Designing a nanobody against DinB

The target is the bacterial damage-inducible protein DinB: MLDNQRFLLLAEYNQWMNSNIYQVCSNLSEYELKLDRKAFFSSIFLTLNHIMYGDLAFLSRFTGDPEEVPELGEELAPTFSTLKSRREMLDLRIIDWTKSLQSDWLAVTQTYQSKVDGKFRTVPRWVLVTHMFNHQTHHRGQVTTMLAQLGMDFGSTDIPFMPQFLVG

The starting nanobody, numbered sequentially like the target: EVQLVESGGGLVQAGGSLRLSCAASGFPVSLFLVTWYRQAPGKEREWVAAIFGKRLTVYADSVKGRFTISRDNSKNTVYLQMNSLKPEDTAVYYCNVKIDDLFLGELSYWGQGTQVTVSS

Backbone model:
Amino acid sequence: MLDNQRFLLLAEYNQWMNSNIYQVCSNLSEYELKLDRKAFFSSIFLTLNHIMYGDLAFLSRFTGDPEEVPELGEELAPTFSTLKSRREMLDLRIIDWTKSLQSDWLAVTQTYQSKVDGKFRTVPRWVLVTHMFNHQTHHRGQVTTMLAQLGMDFGSTDIPFMPQFLVG
Amino acid sequence: EVQLVESGGGLVQAGGSLRLSCAASGFPVSLFLVTWYRQAPGKEREWVAAIFGKRLTVYADSVKGRFTISRDNSKNTVYLQMNSLKPEDTAVYYCNVKIDDLFLGELSYWGQGTQVTVSS
């Protein structure tokens, strides 16, 4: 099914972009990473932690009890070095997970209760998987905005620029 | 309804301590980024400290080592313990929550603020 190939592509794009962005961020001090830059999550560091939190929350819902949001303390990283290491391992986990996705599983609707408003939503799993990658890309856009304002070059964000599509 | 109510401000001499409280309703503080900001007269609002998840705390350099952010989940309240206060800490202190439940978008809520005045 093309849907499995598309999600695998998005997982590989996610890994490629994270690798590029985190490499650029490694040139910033802890002070610069944690400095409030008036972004929605304030800083580069807090935005990157939120992206990782989101991935863990989605994966918990897909592979465990969909009504449970995982405990954040053990998965959040207090330093950039730890955050980078955990991001790398999580990206590998997401890629492996997307290889296991089945069309029948993706077509099933899943009910979720918001912890904010208490209301129930029912959506197909393929919509939720789509949103996991959309959420990553949205918040990475906030990070690349902050990096661009610092004059830092993170390369292309275009999917066709991924190394696997280079000829020669 | 999401609401944040700050308290614990007041007048204190330099070197003194205060504990600010941010009581939350309509959402659990343990799940979202809660941030203290401050604004001195005629100045832009300044980020002070944030707590996210169980143990992730981040501080502005100007307050590191003097201020501690924490939370009490049973009271749904976030605290800012302020020690070794300086006159330059004088400001209205606001708490803020960023709510992103991954399906409803990104929402930001502010409290009304509490005044802290540090006399020299």

All structures and binding effects here come from computation, not experiment.

1. What does L107Y do in the binder's CDR3 loop? Prediction: The modelled interface improves, and this design becomes the template, the running best on which further changes are made. Leu107 only grazes target Phe40, whereas tyrosine rests against target Val116, perhaps thanks to its longer reach. Binder Asp101 gains a hydrogen bond to the backbone of target Lys115, although binder Asp100 and Glu106 lose theirs to target His139 and His138, respectively.

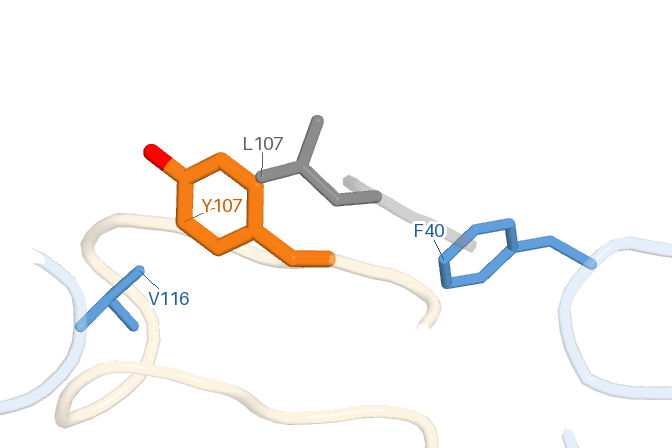
L107Y beside target Phe40 and Val116, with the old side chain gray, the new one orange and target residues blue. Throughout, dashed lines are the polar contacts of just the one model drawn; the text follows the consensus of the predictions, so the two can differ.

2. How does S108F, next along CDR3, fare? Prediction: It is far inferior by the score. Ser108 lies against target Phe40, but with phenylalanine the binder cannot be placed reliably. There may be too little room for another ring.

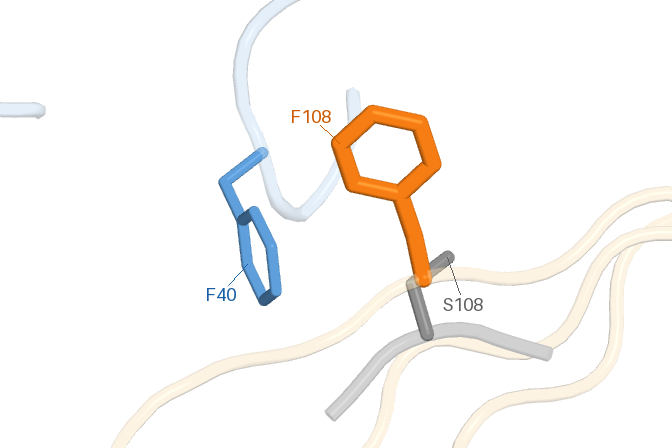
S108F with target Phe40.

3. Does F103L in CDR3 make a difference? Prediction: Predicted binding is essentially unchanged, and the template keeps Phe103. The ring only brushes target Phe58 and His131, while leucine settles against target Tyr112 and Leu128. This hydrophobic contact may offset the loss of binder Asp101's bond to the target Lys115 backbone.

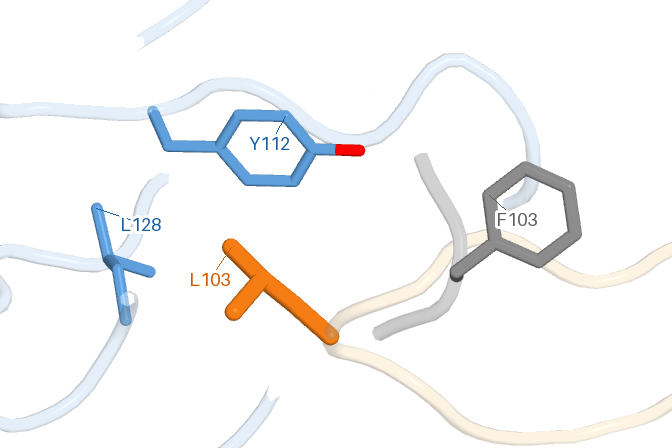
F103L near target Tyr112 and Leu128, with the old binder laid onto the new pose.

4. What follows from E106D in CDR3? Prediction: The modelled interface deteriorates. Glu106 hydrogen-bonds to target His50, His135 and His139. Aspartate touches target Phe40 but keeps only the His139 bond. Since the charge is the same, the shorter side chain probably cannot span the histidine cluster.

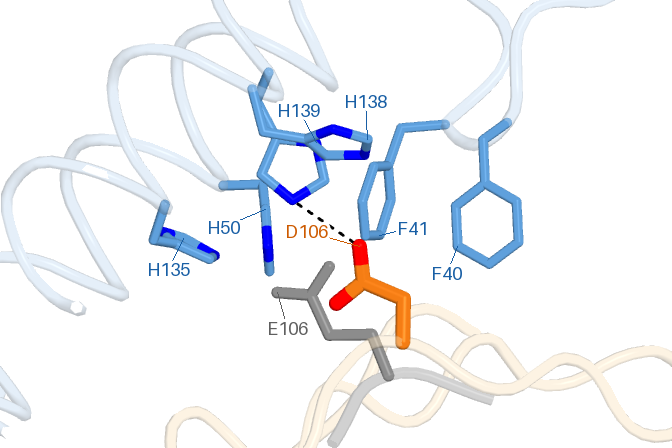
E106D among target Phe40, Phe41, His50, His135, His138 and His139.

5. What happens with V58D in CDR2? Prediction: Predicted binding is greatly reduced. Val58 sits against target Lys34 and Leu46, and the aspartate variant finds no dependable binding arrangement. Despite the nearby lysine, burying a charge beside leucine is likely to be costly.

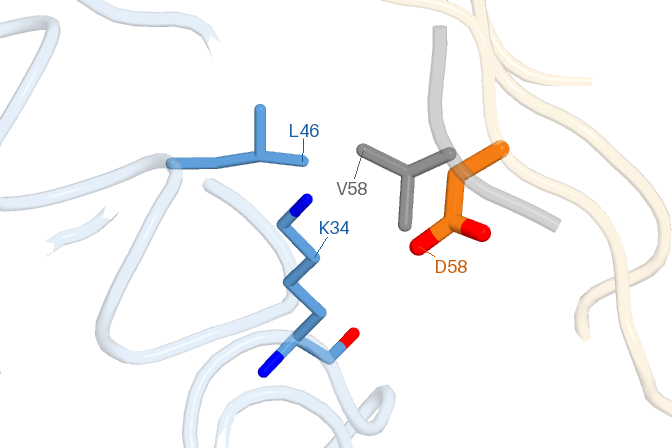
V58D with target Lys34 and Leu46.

6. How does L56G, also in CDR2, compare? Prediction: The modelled interface deteriorates sharply. Leu56 nestles against target Phe45 and Asn49, and with glycine the binder's placement becomes uncertain. Removing the side chain presumably sacrifices that packing and may loosen the loop.

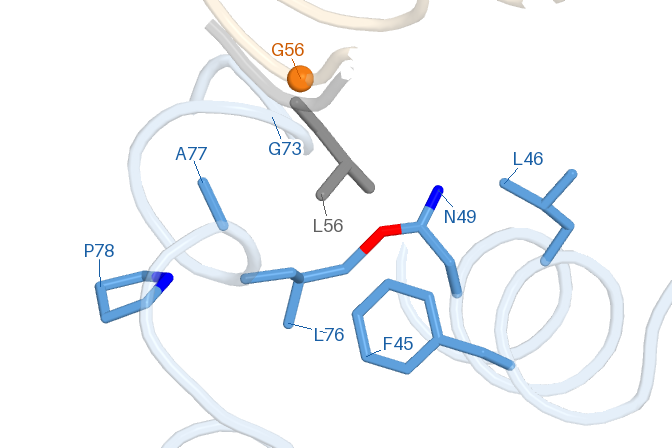
L56G near target Phe45, Leu46, Asn49 and Leu76.

7. What is the effect of L102V in CDR3? Prediction: The variant is inferior by the score. Leu102 skims target Phe58 and Arg61. Valine meets Phe58 more closely, but binder Asp101 loses its packing with target Ser114 and its bond to the target Lys115 backbone. Branching close to the main chain may shift the loop.

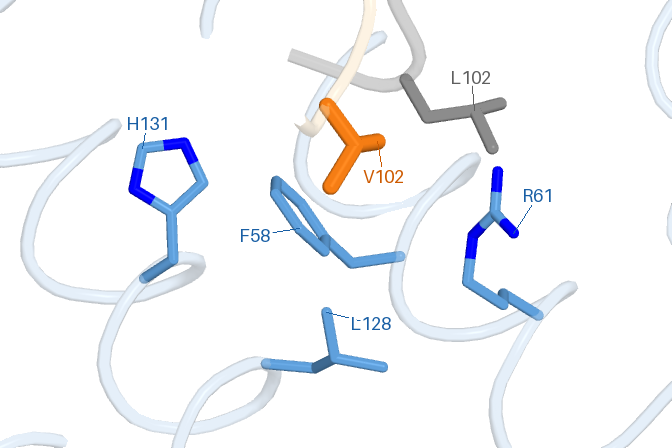
L102V near target Phe58, Arg61, Leu128 and His131, with the old binder laid onto the new pose.

8. Back in CDR2, what does L56T do? Prediction: Predicted binding is much reduced. Leu56's contacts with target Phe45 and Asn49 give way to a complex too uncertain to interpret. As with glycine, the likely reason is too little hydrophobic bulk.

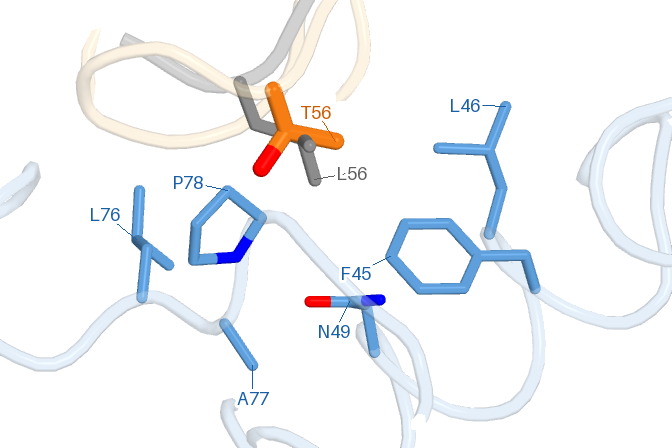
L56T near target Phe45, Asn49, Leu76 and Pro78.

9. And L102Y in CDR3? Prediction: Predicted binding is improved, and the change joins the template. Where leucine makes only glancing contact with target Phe58 and Arg61, Tyr102 lies against target Arg61 and Val69 and forms a backbone hydrogen bond with Arg61. A broad ring may cover this surface better than leucine or valine can.

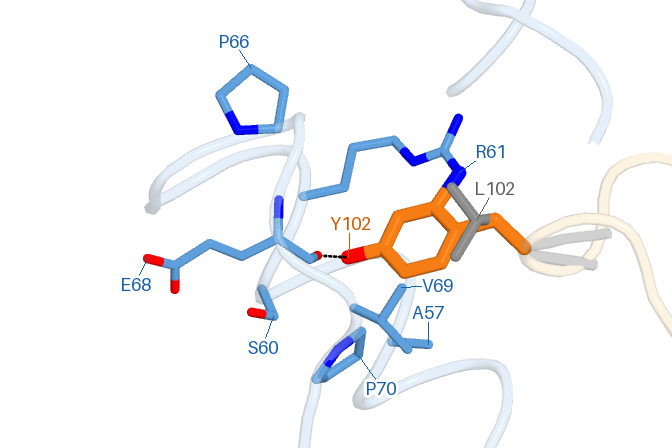
L102Y among target Ala57, Ser60, Arg61 and Val69.

10. How does F103M in CDR3 turn out? Prediction: It is far inferior by the score. In this template, Phe103 nests among target His50, Tyr53, Gly54, Ala57, Phe58 and His135, with a backbone hydrogen bond to target His131. Methionine lies instead by target Tyr112 and Leu128, and binder Lys54 loses its salt bridge to target Glu74. Leucine reaches the same patch at no evident cost in trial 3, perhaps because that template has less packing to lose.

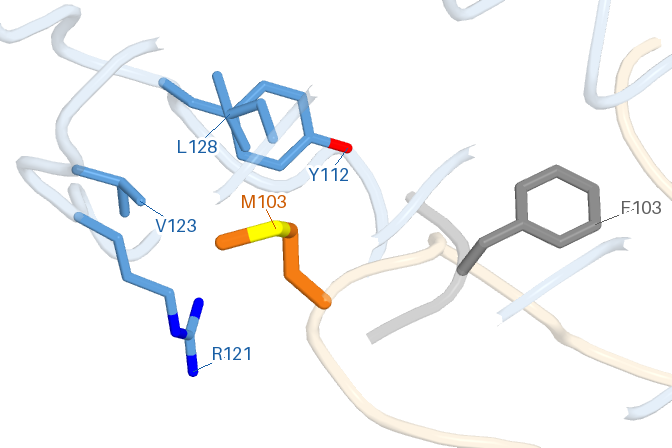
F103M near target Tyr112, Arg121, Val123 and Leu128, with the old binder laid onto the new pose.

11. What do L31N in CDR1 and F52Y in CDR2 do together? Prediction: The modelled interface improves, and both enter the template. Leu31 has a backbone hydrogen bond with target Tyr53, while Asn31 only brushes Tyr53 and the target loop from Pro70 to Gly73. Phe52 contacts target Tyr53 and Leu76; Tyr52 keeps Leu76 and both touches and hydrogen-bonds to target His50. Binder Phe103 also shifts from target His50 and Tyr53 to Tyr112 and Leu128. A hydroxyl plausibly suits the histidine, but neither change can be credited alone.

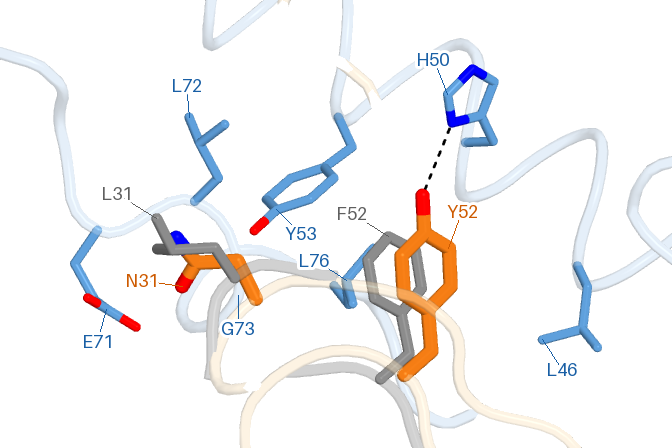
F52Y and L31N near target His50, Tyr53, Leu72 and Leu76.

12. What about L33T in CDR1 paired with K54V in CDR2? Prediction: Predicted binding is severely reduced. In the template, Leu33 meets target Phe41 and Lys54 meets target Glu74; the variant has no trustworthy placement. Lost hydrophobic contact, lost charge attraction or both could be responsible.

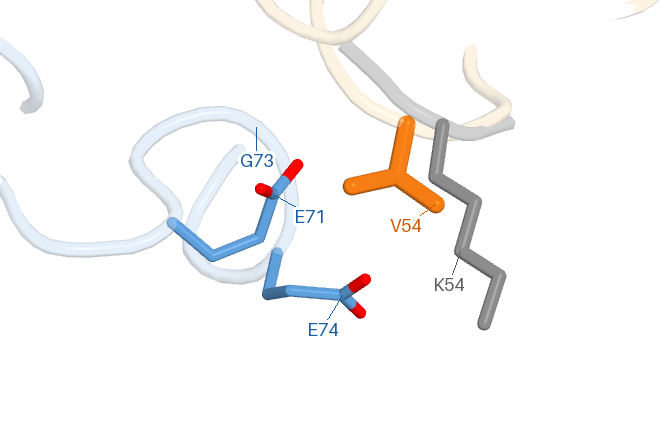
K54V near target Glu71, Gly73 and Glu74, with the variant laid onto the earlier design's pose.

13. What comes of D100L in CDR3? Prediction: The modelled interface deteriorates greatly. Asp100 hardly reaches target His50, whereas leucine presses against target His50 and Tyr53, and binder Tyr52 gains contact with target Leu46. These added contacts do not explain the result.

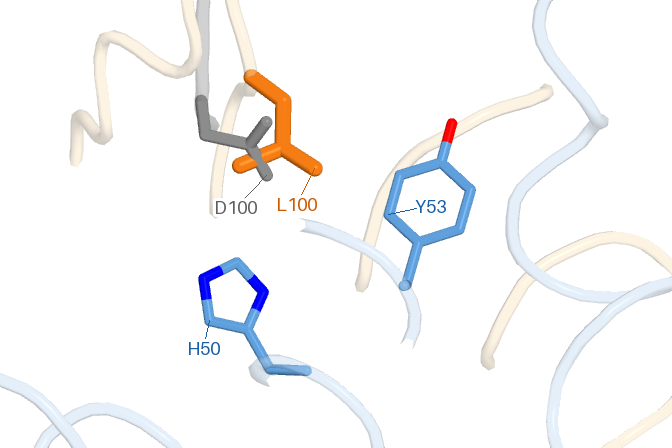
D100L with target His50 and Tyr53.

14. How do I99D and D100E fare together in CDR3? Prediction: By the score, the pair is far inferior. Ile99 and Asp100 lightly touch target Val116 and His50, respectively, and the variant settles into no convincing orientation. The added charge or the longer acid may disturb the loop, but their effects cannot be separated.

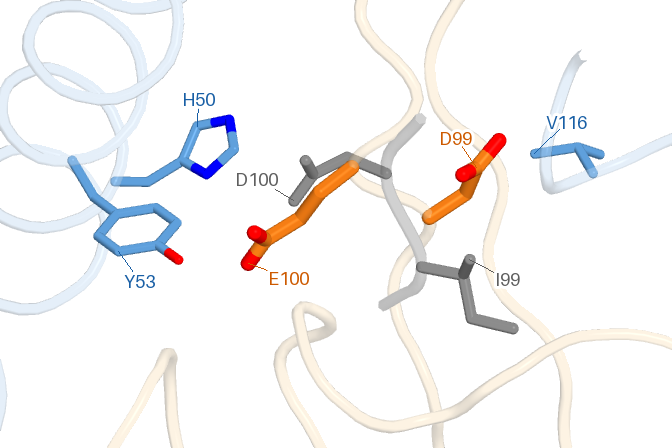
D100E and I99D with target His50, Tyr53 and Val116.

15. What does D100W do in the same loop? Prediction: Predicted binding is sharply reduced. Tryptophan leans on target Phe41 and His50, where aspartate only grazes His50. Meanwhile binder Trp47, Tyr52 and Lys98 lose their hydrogen bonds to target Ser42, His50 and the Phe40 backbone, respectively. The bulky ring may displace its neighbours, though the leucine result suggests that aspartate itself also matters.

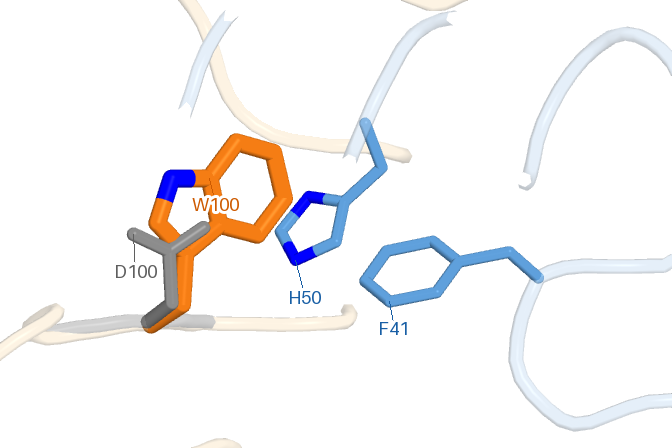
D100W with target Phe41 and His50.

16. What results from Y102L with S108D in CDR3? Prediction: The modelled interface deteriorates, so the template stands. Tyr102 contacts target Ala57, Phe58 and Arg61 and hydrogen-bonds to Arg61. Leucine trades Arg61 for target Gly54, His135 and a backbone bond with His131. Asp108 stays against target Phe40 as serine does, but binder Lys98 loses its bond to that residue's backbone. Trial 9 points to the loss of tyrosine, although S108D may contribute.

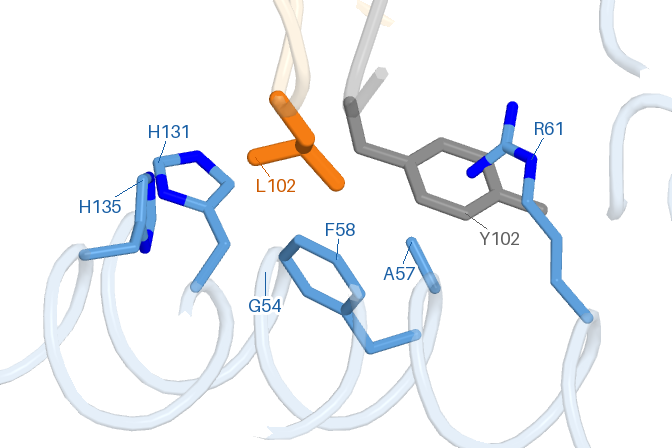
Y102L among target Gly54, Ala57, Phe58, Arg61, His131 and His135.

The best design, from trial 11, carries L31N, F52Y, L102Y and L107Y. It is far superior to the start by the score, and its interface is modelled with confidence.

Its sequence is: EVQLVESGGGLVQAGGSLRLSCAASGFPVSNFLVTWYRQAPGKEREWVAAIYGKRLTVYADSVKGRFTISRDNSKNTVYLQMNSLKPEDTAVYYCNVKIDDYFLGEYSYWGQGTQVTVSS

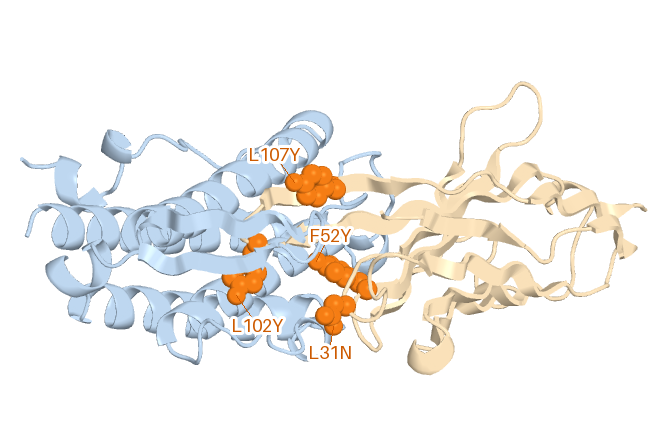
The whole final complex, with the target pale blue, the binder pale orange and side chains that differ from the start as orange spheres.

What does DinB want from a binder? The predictions favor a CDR3 that combines well-placed acids with aromatic rings. Binder Glu106 has the length to reach target His50, His135 and His139, while binder Asp101 bonds to target Ser114 and the Lys115 backbone. Tyrosine is preferred at binder position 102, beside target Arg61, and at 107, against target Val116. Binder Phe103 covers target Tyr112 and Leu128, and binder Lys98 lies along target Phe40 and Phe41.

In CDR2, the predictions favor hydrophobic Leu56 against target Phe45 and Val58 against target Lys34. Binder Tyr52, which bonds to target His50, is supported only together with Asn31, and the case for keeping binder Leu33 and Lys54 likewise rests on a paired change.

On the binder, the predictions argue against shortening Glu106, putting glycine or threonine at 56, an acid at 58, valine at 102, methionine at 103 or a large ring at 108. They also favor keeping Asp100 despite its faint contact: larger hydrophobic side chains there touch more of the target, yet predicted binding is much reduced.